The target was a response regulator from Halobacteria, possibly a single domain of it.

Target sequence: MADVLIVEDLGLQRAVLRGFLSTTHTVVGEATTEREAVRLARHHAPDVVVMDLNLERGNGVEATAVIKTLDPSIAVVVSTVTVTEAVREQAMEAGADAYLSKPYGKADLLEAIESTLG

Starting nanobody, numbered sequentially along its chain: QLQLVETGGGLVKPGGSLRLSCVVSGFTISNSFLAWVRQAPGKELEWVSSIDVGKGTIWYEDSVKGRFTISTDNAKNTLYLQMSSLKPEDTAVYYCARYGLDGNSLDEYKEHWGQGTQVTVSS

The two are predicted to dock like this:
Amino acid sequence: MADVLIVEDLGLQRAVLRGFLSTTHTVVGEATTEREAVRLARHHAPDVVVMDLNLERGNGVEATAVIKTLDPSIAVVVSTVTVTEAVREQAMEAGADAYLSKPYGKADLLEAIESTLG
Amino acid sequence: QLQLVETGGGLVKPGGSLRLSCVVSGFTISNSFLAWVRQAPGKELEWVSSIDVGKGTIWYEDSVKGRFTISTDNAKNTLYLQMSSLKPEDTAVYYCARYGLDGNSLDEYKEHWGQGTQVTVSS
Repeated sequence: MADVLIVEDLGLQRAVLRGFLSTTHTVVGEATTEREAVRLARHHAPDVVVMDLNLERGNGVEATAVIKTLDPSIAVVVSTVTVTEAVREQAMEAGADAYLSKPYGKADLLEAIESTLG
Repeated sequence: QLQLVETGGGLVKPGGSLRLSCVVSGFTISNSFLAWVRQAPGKELEWVSSIDVGKGTIWYEDSVKGRFTISTDNAKNTLYLQMSSLKPEDTAVYYCARYGLDGNSLDEYKEHWGQGTQVTVSS
């Protein structure tokens, strides 16, 4: 069981993520922007953040870097449709702990989260 | 213009069944990720079921698994939700939606929703 923060600006995607996570983990917050993601990560101190890199208002790579600087113990699972090596490297350099390529199913998400828990 | 239209809602008693339909125009469902979602009054949007139509992969929220069945008829460009063993907790407006697009366009970040159909499960 982990406290999870969802960062996703698309409402349907957030509802799907909430549904996938709810029976196994606790969703402590949901953010739609980079600024909100950082604020809620500071406020809730989640175990894991599920971070969409493509945010309409903000940059998920930047949000990841800030969160990892604030508290390296917060795990970040990044999620993206953009699967280039450059994007993957940027996410890993920012401190991402796991990487998911969209589209993915419930099992893929839960496995990625589990891989980040000690 | 892209349009999703839900029908088939209504009032049923607990234990009853309904079949919801979602007729899609403006895109072909055969390569789409489609979902049924619902929202009860005063509650957040809740995911019910999804299908990757191209691959035939289906997911259900745990509380509906075994009671609800998602399906498609590609020739009619239509998505279905067969609901059985209905409970008062299933009362909500049900929406069909396109999400998580397979593809190669920036439109894959956009969501498209129908107007919804009311399902009420009550004595």

Every structure and binding outcome here came from a prediction model, and none was measured in an experiment.

The first step, F33Y/R98P, was predicted to impair binding relative to the starting design, our baseline. In the binder's CDR1, F33 had rested against target P103, while R98 in CDR3 only grazed target L12. The variant could not be placed reliably, so its contacts were unknown. The added hydroxyl may have suited the proline surface poorly, or P98 may have distorted the base of CDR3.

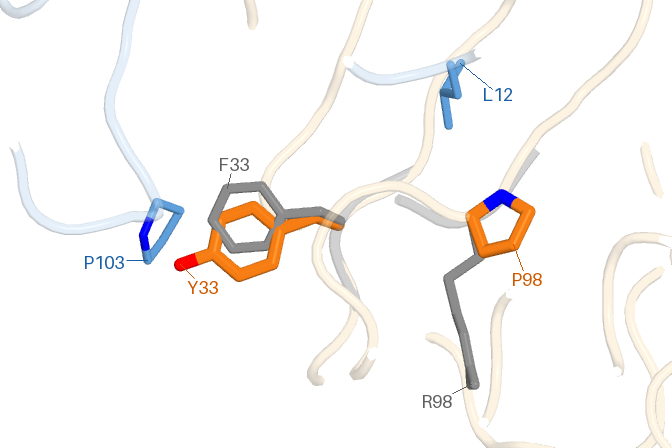
F33Y/R98P laid onto the baseline pose near target L12 and P103, with old side chains gray, new ones orange and target residues blue. Here and below, any dashes link polar atoms that lie close in one sampled model; the text goes by what most predictions agree on, which may be fewer bonds.

Next came Y99I/Y109I in CDR3, also predicted to impair binding. Y99 had lain against L12 and V16 on a target helix, and Y109 had brushed target L10. No dependable pose emerged. Isoleucine is hydrophobic but lacks the reach and flat face of a ring, which could have mattered at either position.

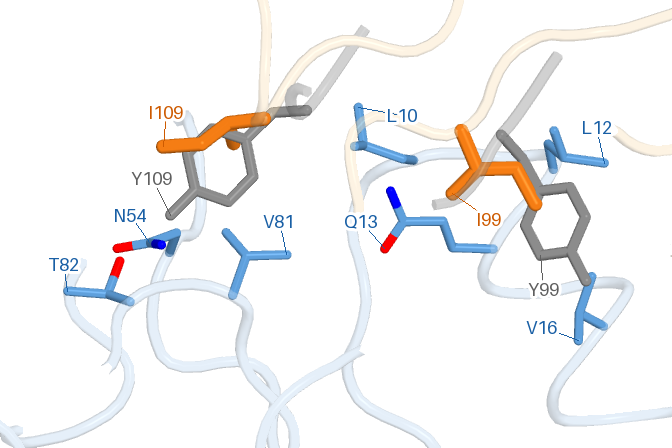
Y99I/Y109I with target L10, L12, V16 and V81.

With A97W, the prediction was again impaired binding. This small CDR3 alanine had sat against target L12. The variant's placement was uncertain, but a plausible reading was that a space suited to a methyl group could not take an indole.

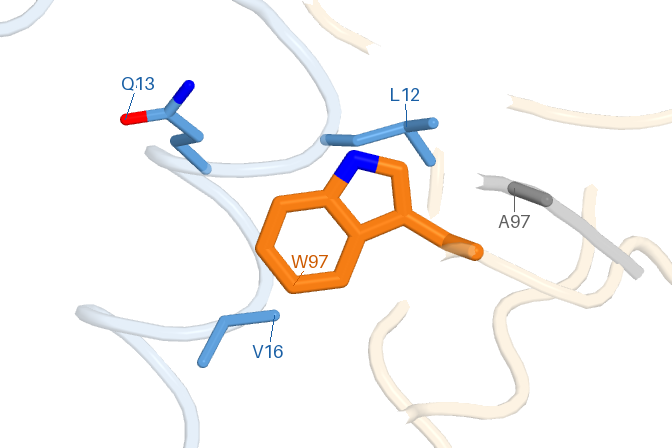
A97W with target L12, Q13 and V16.

Y109M/E111L was predicted to impair binding severely. Whereas Y109 had only skimmed target L10, E111 in CDR3 had fitted against target L10, G11 and L12 and hydrogen-bonded to the backbone of G11, L12 and Q13. Those residues begin a helix, where exposed amide groups welcome a carboxylate. A leucine side chain cannot accept such bonds, a likely cost, although the pair gave no trustworthy pose and neither replacement was isolated.

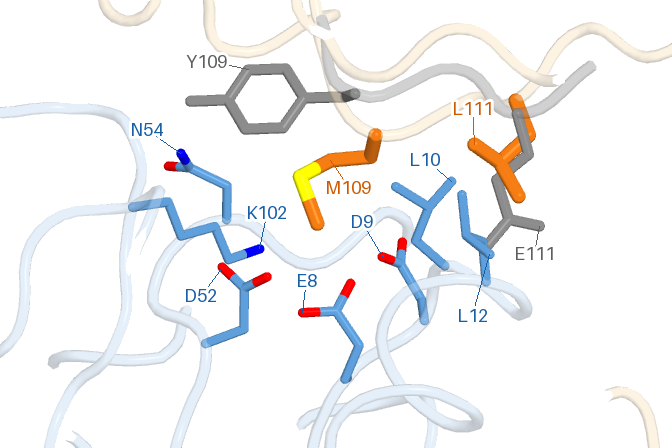
Y109M/E111L with target L10, L12 and K102 among the residues drawn.

Y99F, which removed only a hydroxyl, impaired predicted binding. The ring that had met target L12 and V16 remained, yet the binder found no convincing position. The hydroxyl therefore seemed to matter, for a reason the baseline contacts did not reveal.

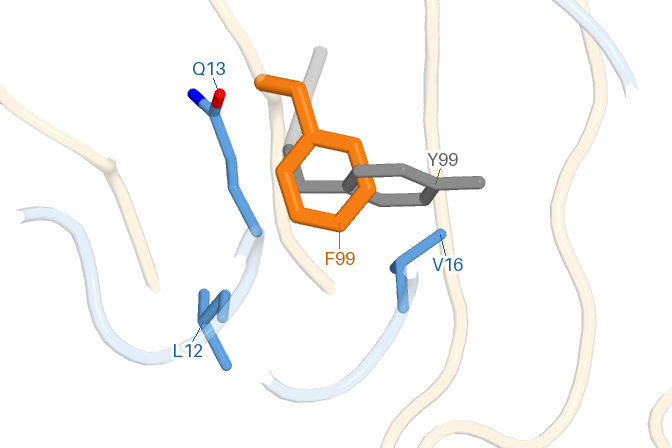
Y99F with target L12, Q13 and V16.

At the same position, Y99K was predicted to impair binding greatly. There was no reliable complex to inspect, but placing a flexible, charged chain beside target L12 and V16 probably sacrificed hydrophobic packing that phenylalanine could still offer.

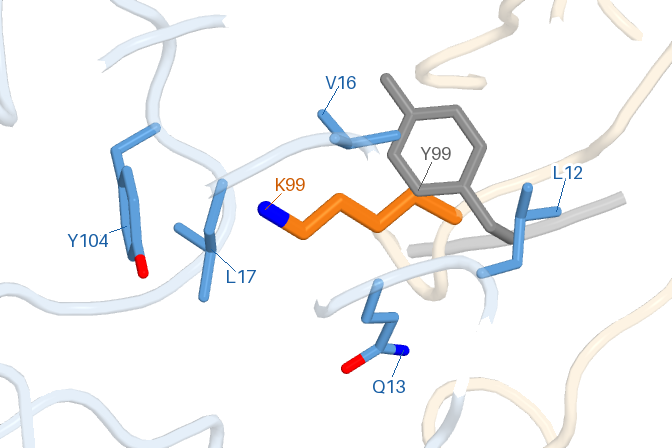
Y99K with target L12, Q13, V16, L17 and Y104.

The following step, E108I, brought a large predicted impairment. This CDR3 glutamate had made no lasting contact with the target, and the variant's pose was unresolved, so the contacts did not explain the result.

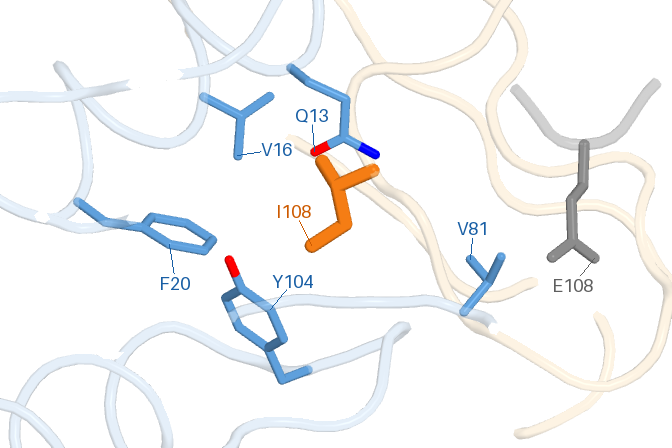
E108I laid onto the baseline pose, with target Q13, V16, F20, V81 and Y104.

For Y99A/E111Y, computed binding was heavily impaired. Alanine removed the ring that had covered target L12 and V16, while tyrosine replaced the carboxylate at the start of that helix. With no settled pose, either loss could have been responsible.

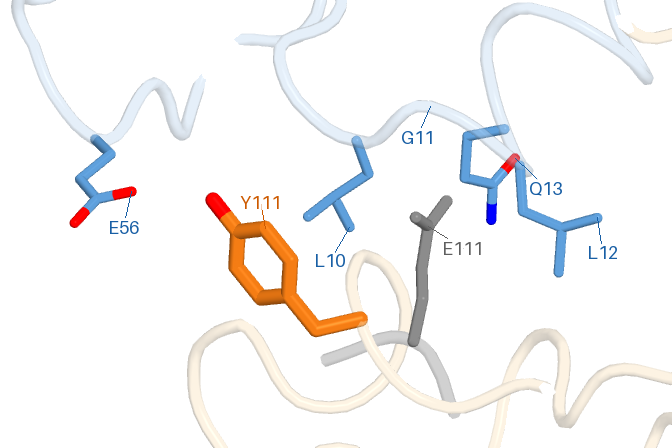
E111Y laid onto the baseline pose, with target L10, G11, L12 and Q13.

Y99V/E108V was predicted to impair binding. Valine offered less reach toward target L12 and V16 than Y99, and E108 had had no steady partner to lose. The new arrangement was uncertain, and nothing in the contacts showed why this pair cost less than E108I alone.

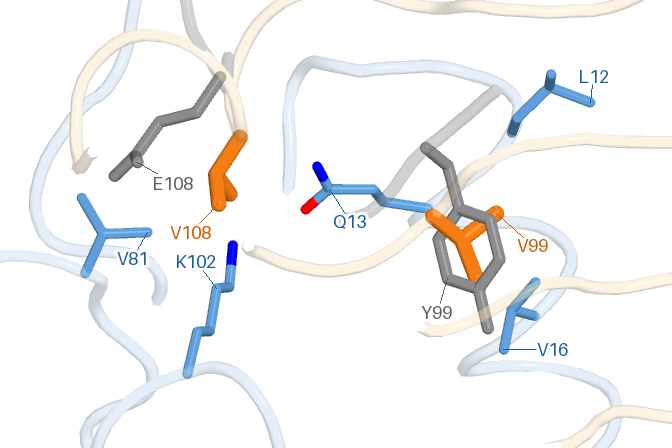
Y99V/E108V with target L12, Q13, V16, V81 and K102.

Back in CDR1, F33M sharply impaired modelled binding. Aromatic faces stack well on proline rings, which may have been the value of F33 against target P103. Methionine kept the nonpolar character without that face, and it yielded no credible pose.

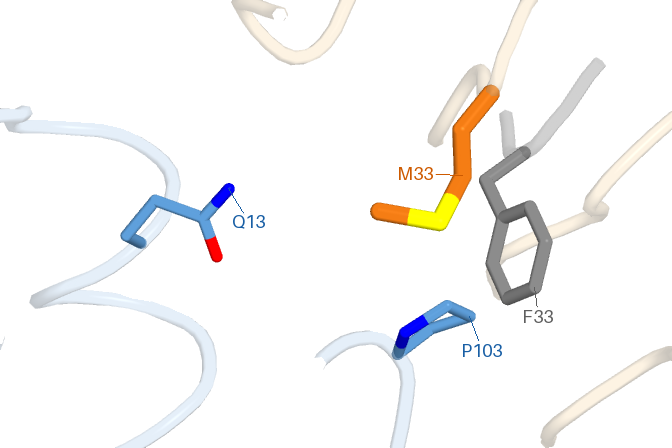
F33M with target Q13 and P103.

Y99M/E111L was expected to impair binding severely. It gave up both the ring beside target L12 and V16 and the side-chain hydrogen bonds to the target backbone. The binder could not be positioned with confidence, and hydrophobicity alone seemed a poor substitute for those features.

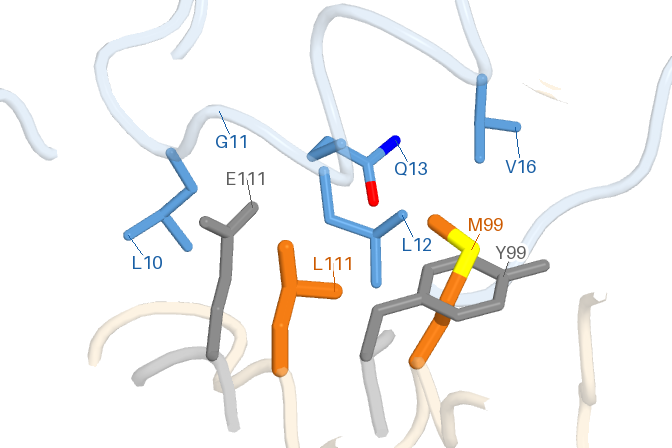
Y99M/E111L with target L10, G11, L12, Q13 and V16.

E111F, tried by itself, was predicted to impair binding greatly. Its new contacts could not be established, but it isolated the position. Phenylalanine could in principle have packed against target L10 and L12, so the missing hydrogen bonds, perhaps along with the added bulk, were the likelier problem.

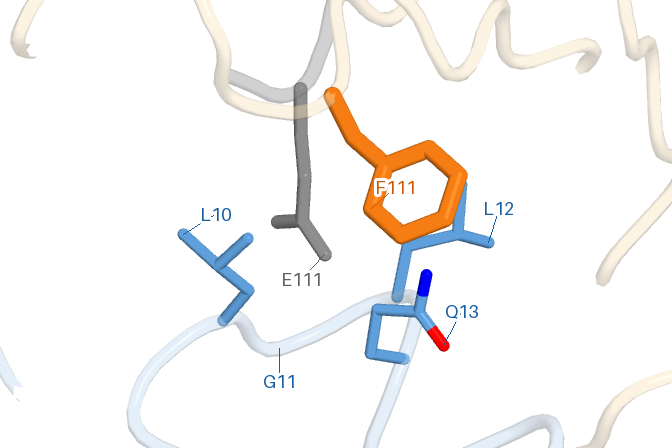
E111F laid onto the baseline pose, with target L10, G11, L12 and Q13.

F33R likewise produced a large predicted impairment. It put a charged group where a ring had met target P103, and no clear pose resulted. Together with F33M, it suggested a preference for an aromatic side chain. No replacement so far had been kept, and the starting design remained the baseline.

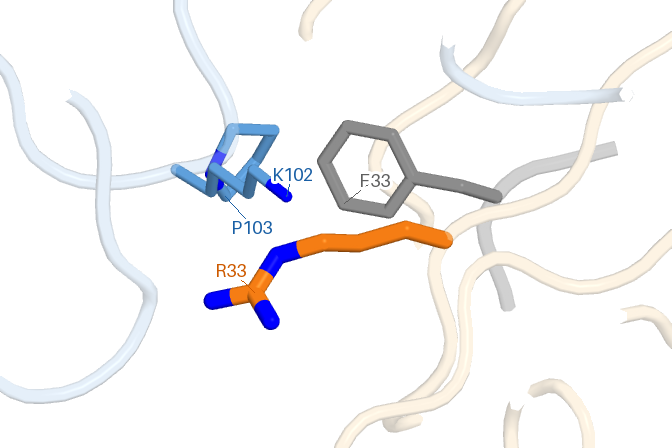
F33R with target K102 and P103.

W59Y/S105N was predicted to improve binding and became the baseline. In CDR2, W59 had touched target G105, whereas Y59 reached target F20 and K106 as well. Binder position 105, in CDR3, made no persistent contact before or after. The pose shifted: binder A35 met target L12, W47 took over target A15 from L45, and Y99 left target V16 while gaining a hydrogen bond to target K102. The smaller ring may have allowed this resettling, though an indirect effect of N105 could not be excluded.

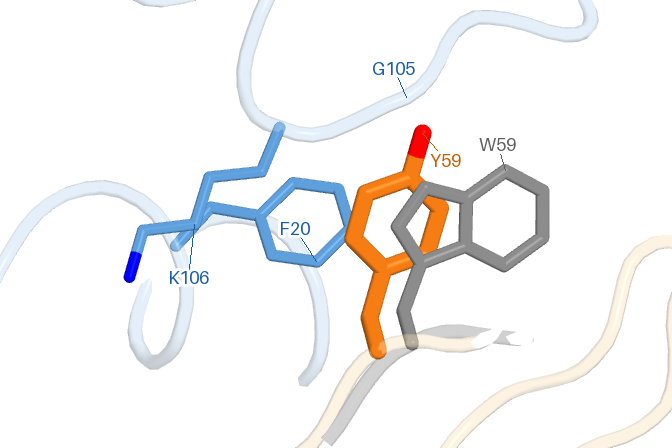
W59Y with target F20, G105 and K106.

On that background, L101Y improved predicted binding and was carried forward. L101 in CDR3 had leaned on target V81, but Y101 only grazed target P103, so local packing did not explain the gain. The binder moved again. F33 gained target Y104, L45 recovered target A15, and Y59 hydrogen-bonded to the backbone of target A107. Meanwhile A35, W47 and Y59 lost their recent contacts with target L12, A15 and F20, respectively. The benefit may have come from the overall repositioning.

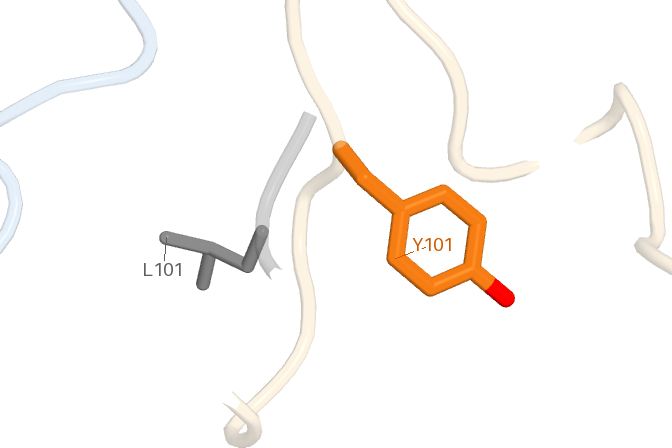
L101Y, with the old binder laid onto the new pose.

For Y59Q/D102Y, the prediction was improved binding, and both replacements were kept. Q59 stayed against target K106 but lost the contact with target G105 and the bond to target A107. In CDR3, D102 had scarcely reached target P103, whereas Y102 packed against it. Another ring on that proline plausibly outweighed the lost contacts, although neither replacement was tested alone.

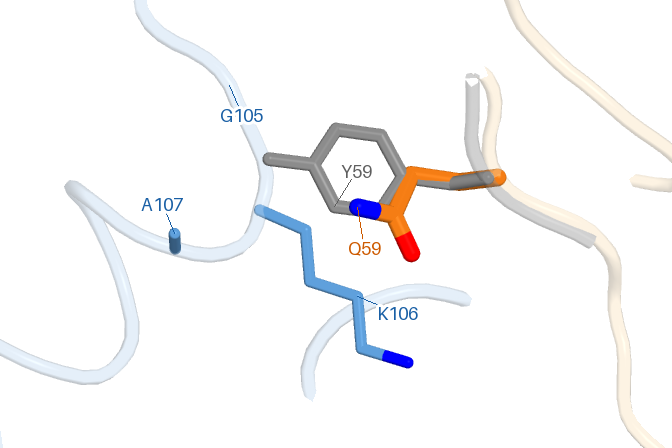
Y59Q with target G105, K106 and A107.

That variant was the best overall, differing from the start by W59Q/L101Y/D102Y/S105N. Its predicted binding was greatly improved over the start, and its interface was modelled with moderate confidence.

Final nanobody: QLQLVETGGGLVKPGGSLRLSCVVSGFTISNSFLAWVRQAPGKELEWVSSIDVGKGTIQYEDSVKGRFTISTDNAKNTLYLQMSSLKPEDTAVYYCARYGYYGNNLDEYKEHWGQGTQVTVSS

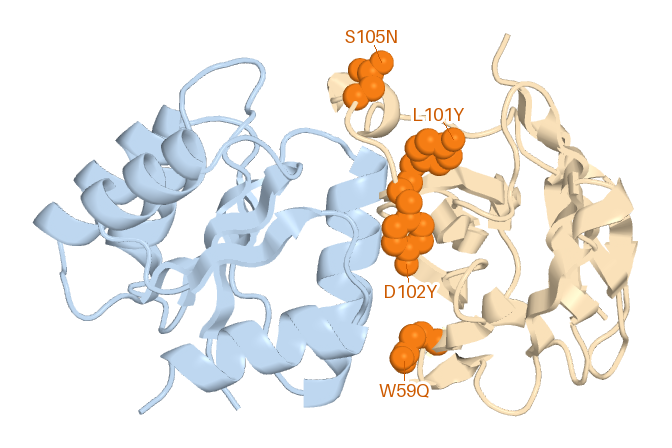
The whole final complex, with the target pale blue, the binder pale orange and side chains that differ from the start as orange spheres.

So what did this target want from a binder? The predictions favored hydrophobic cover for the target helix running through L12, A15, V16 and F20, supplied by framework V37, L45 and W47, a small A97 and a tyrosine at 99. They favored glutamate at binder position 111, bonding to the backbone at the start of that helix. Framework E44 added a salt bridge to target R18, though it lay near the like charge of target E30 and was never varied.

Around target P103, the predictions favored aromatic rings, with binder F33, Y102 and Y109 all meeting it, while L106 and Y109 covered target V81. Tyrosine was preferred to leucine at 101, and the better designs carried something smaller and more polar than tryptophan at 59, beside target K106. The predictions argued against bulk at 97, giving up the ring at 33, replacing Y99, or trading E108 or E111 for hydrophobic side chains.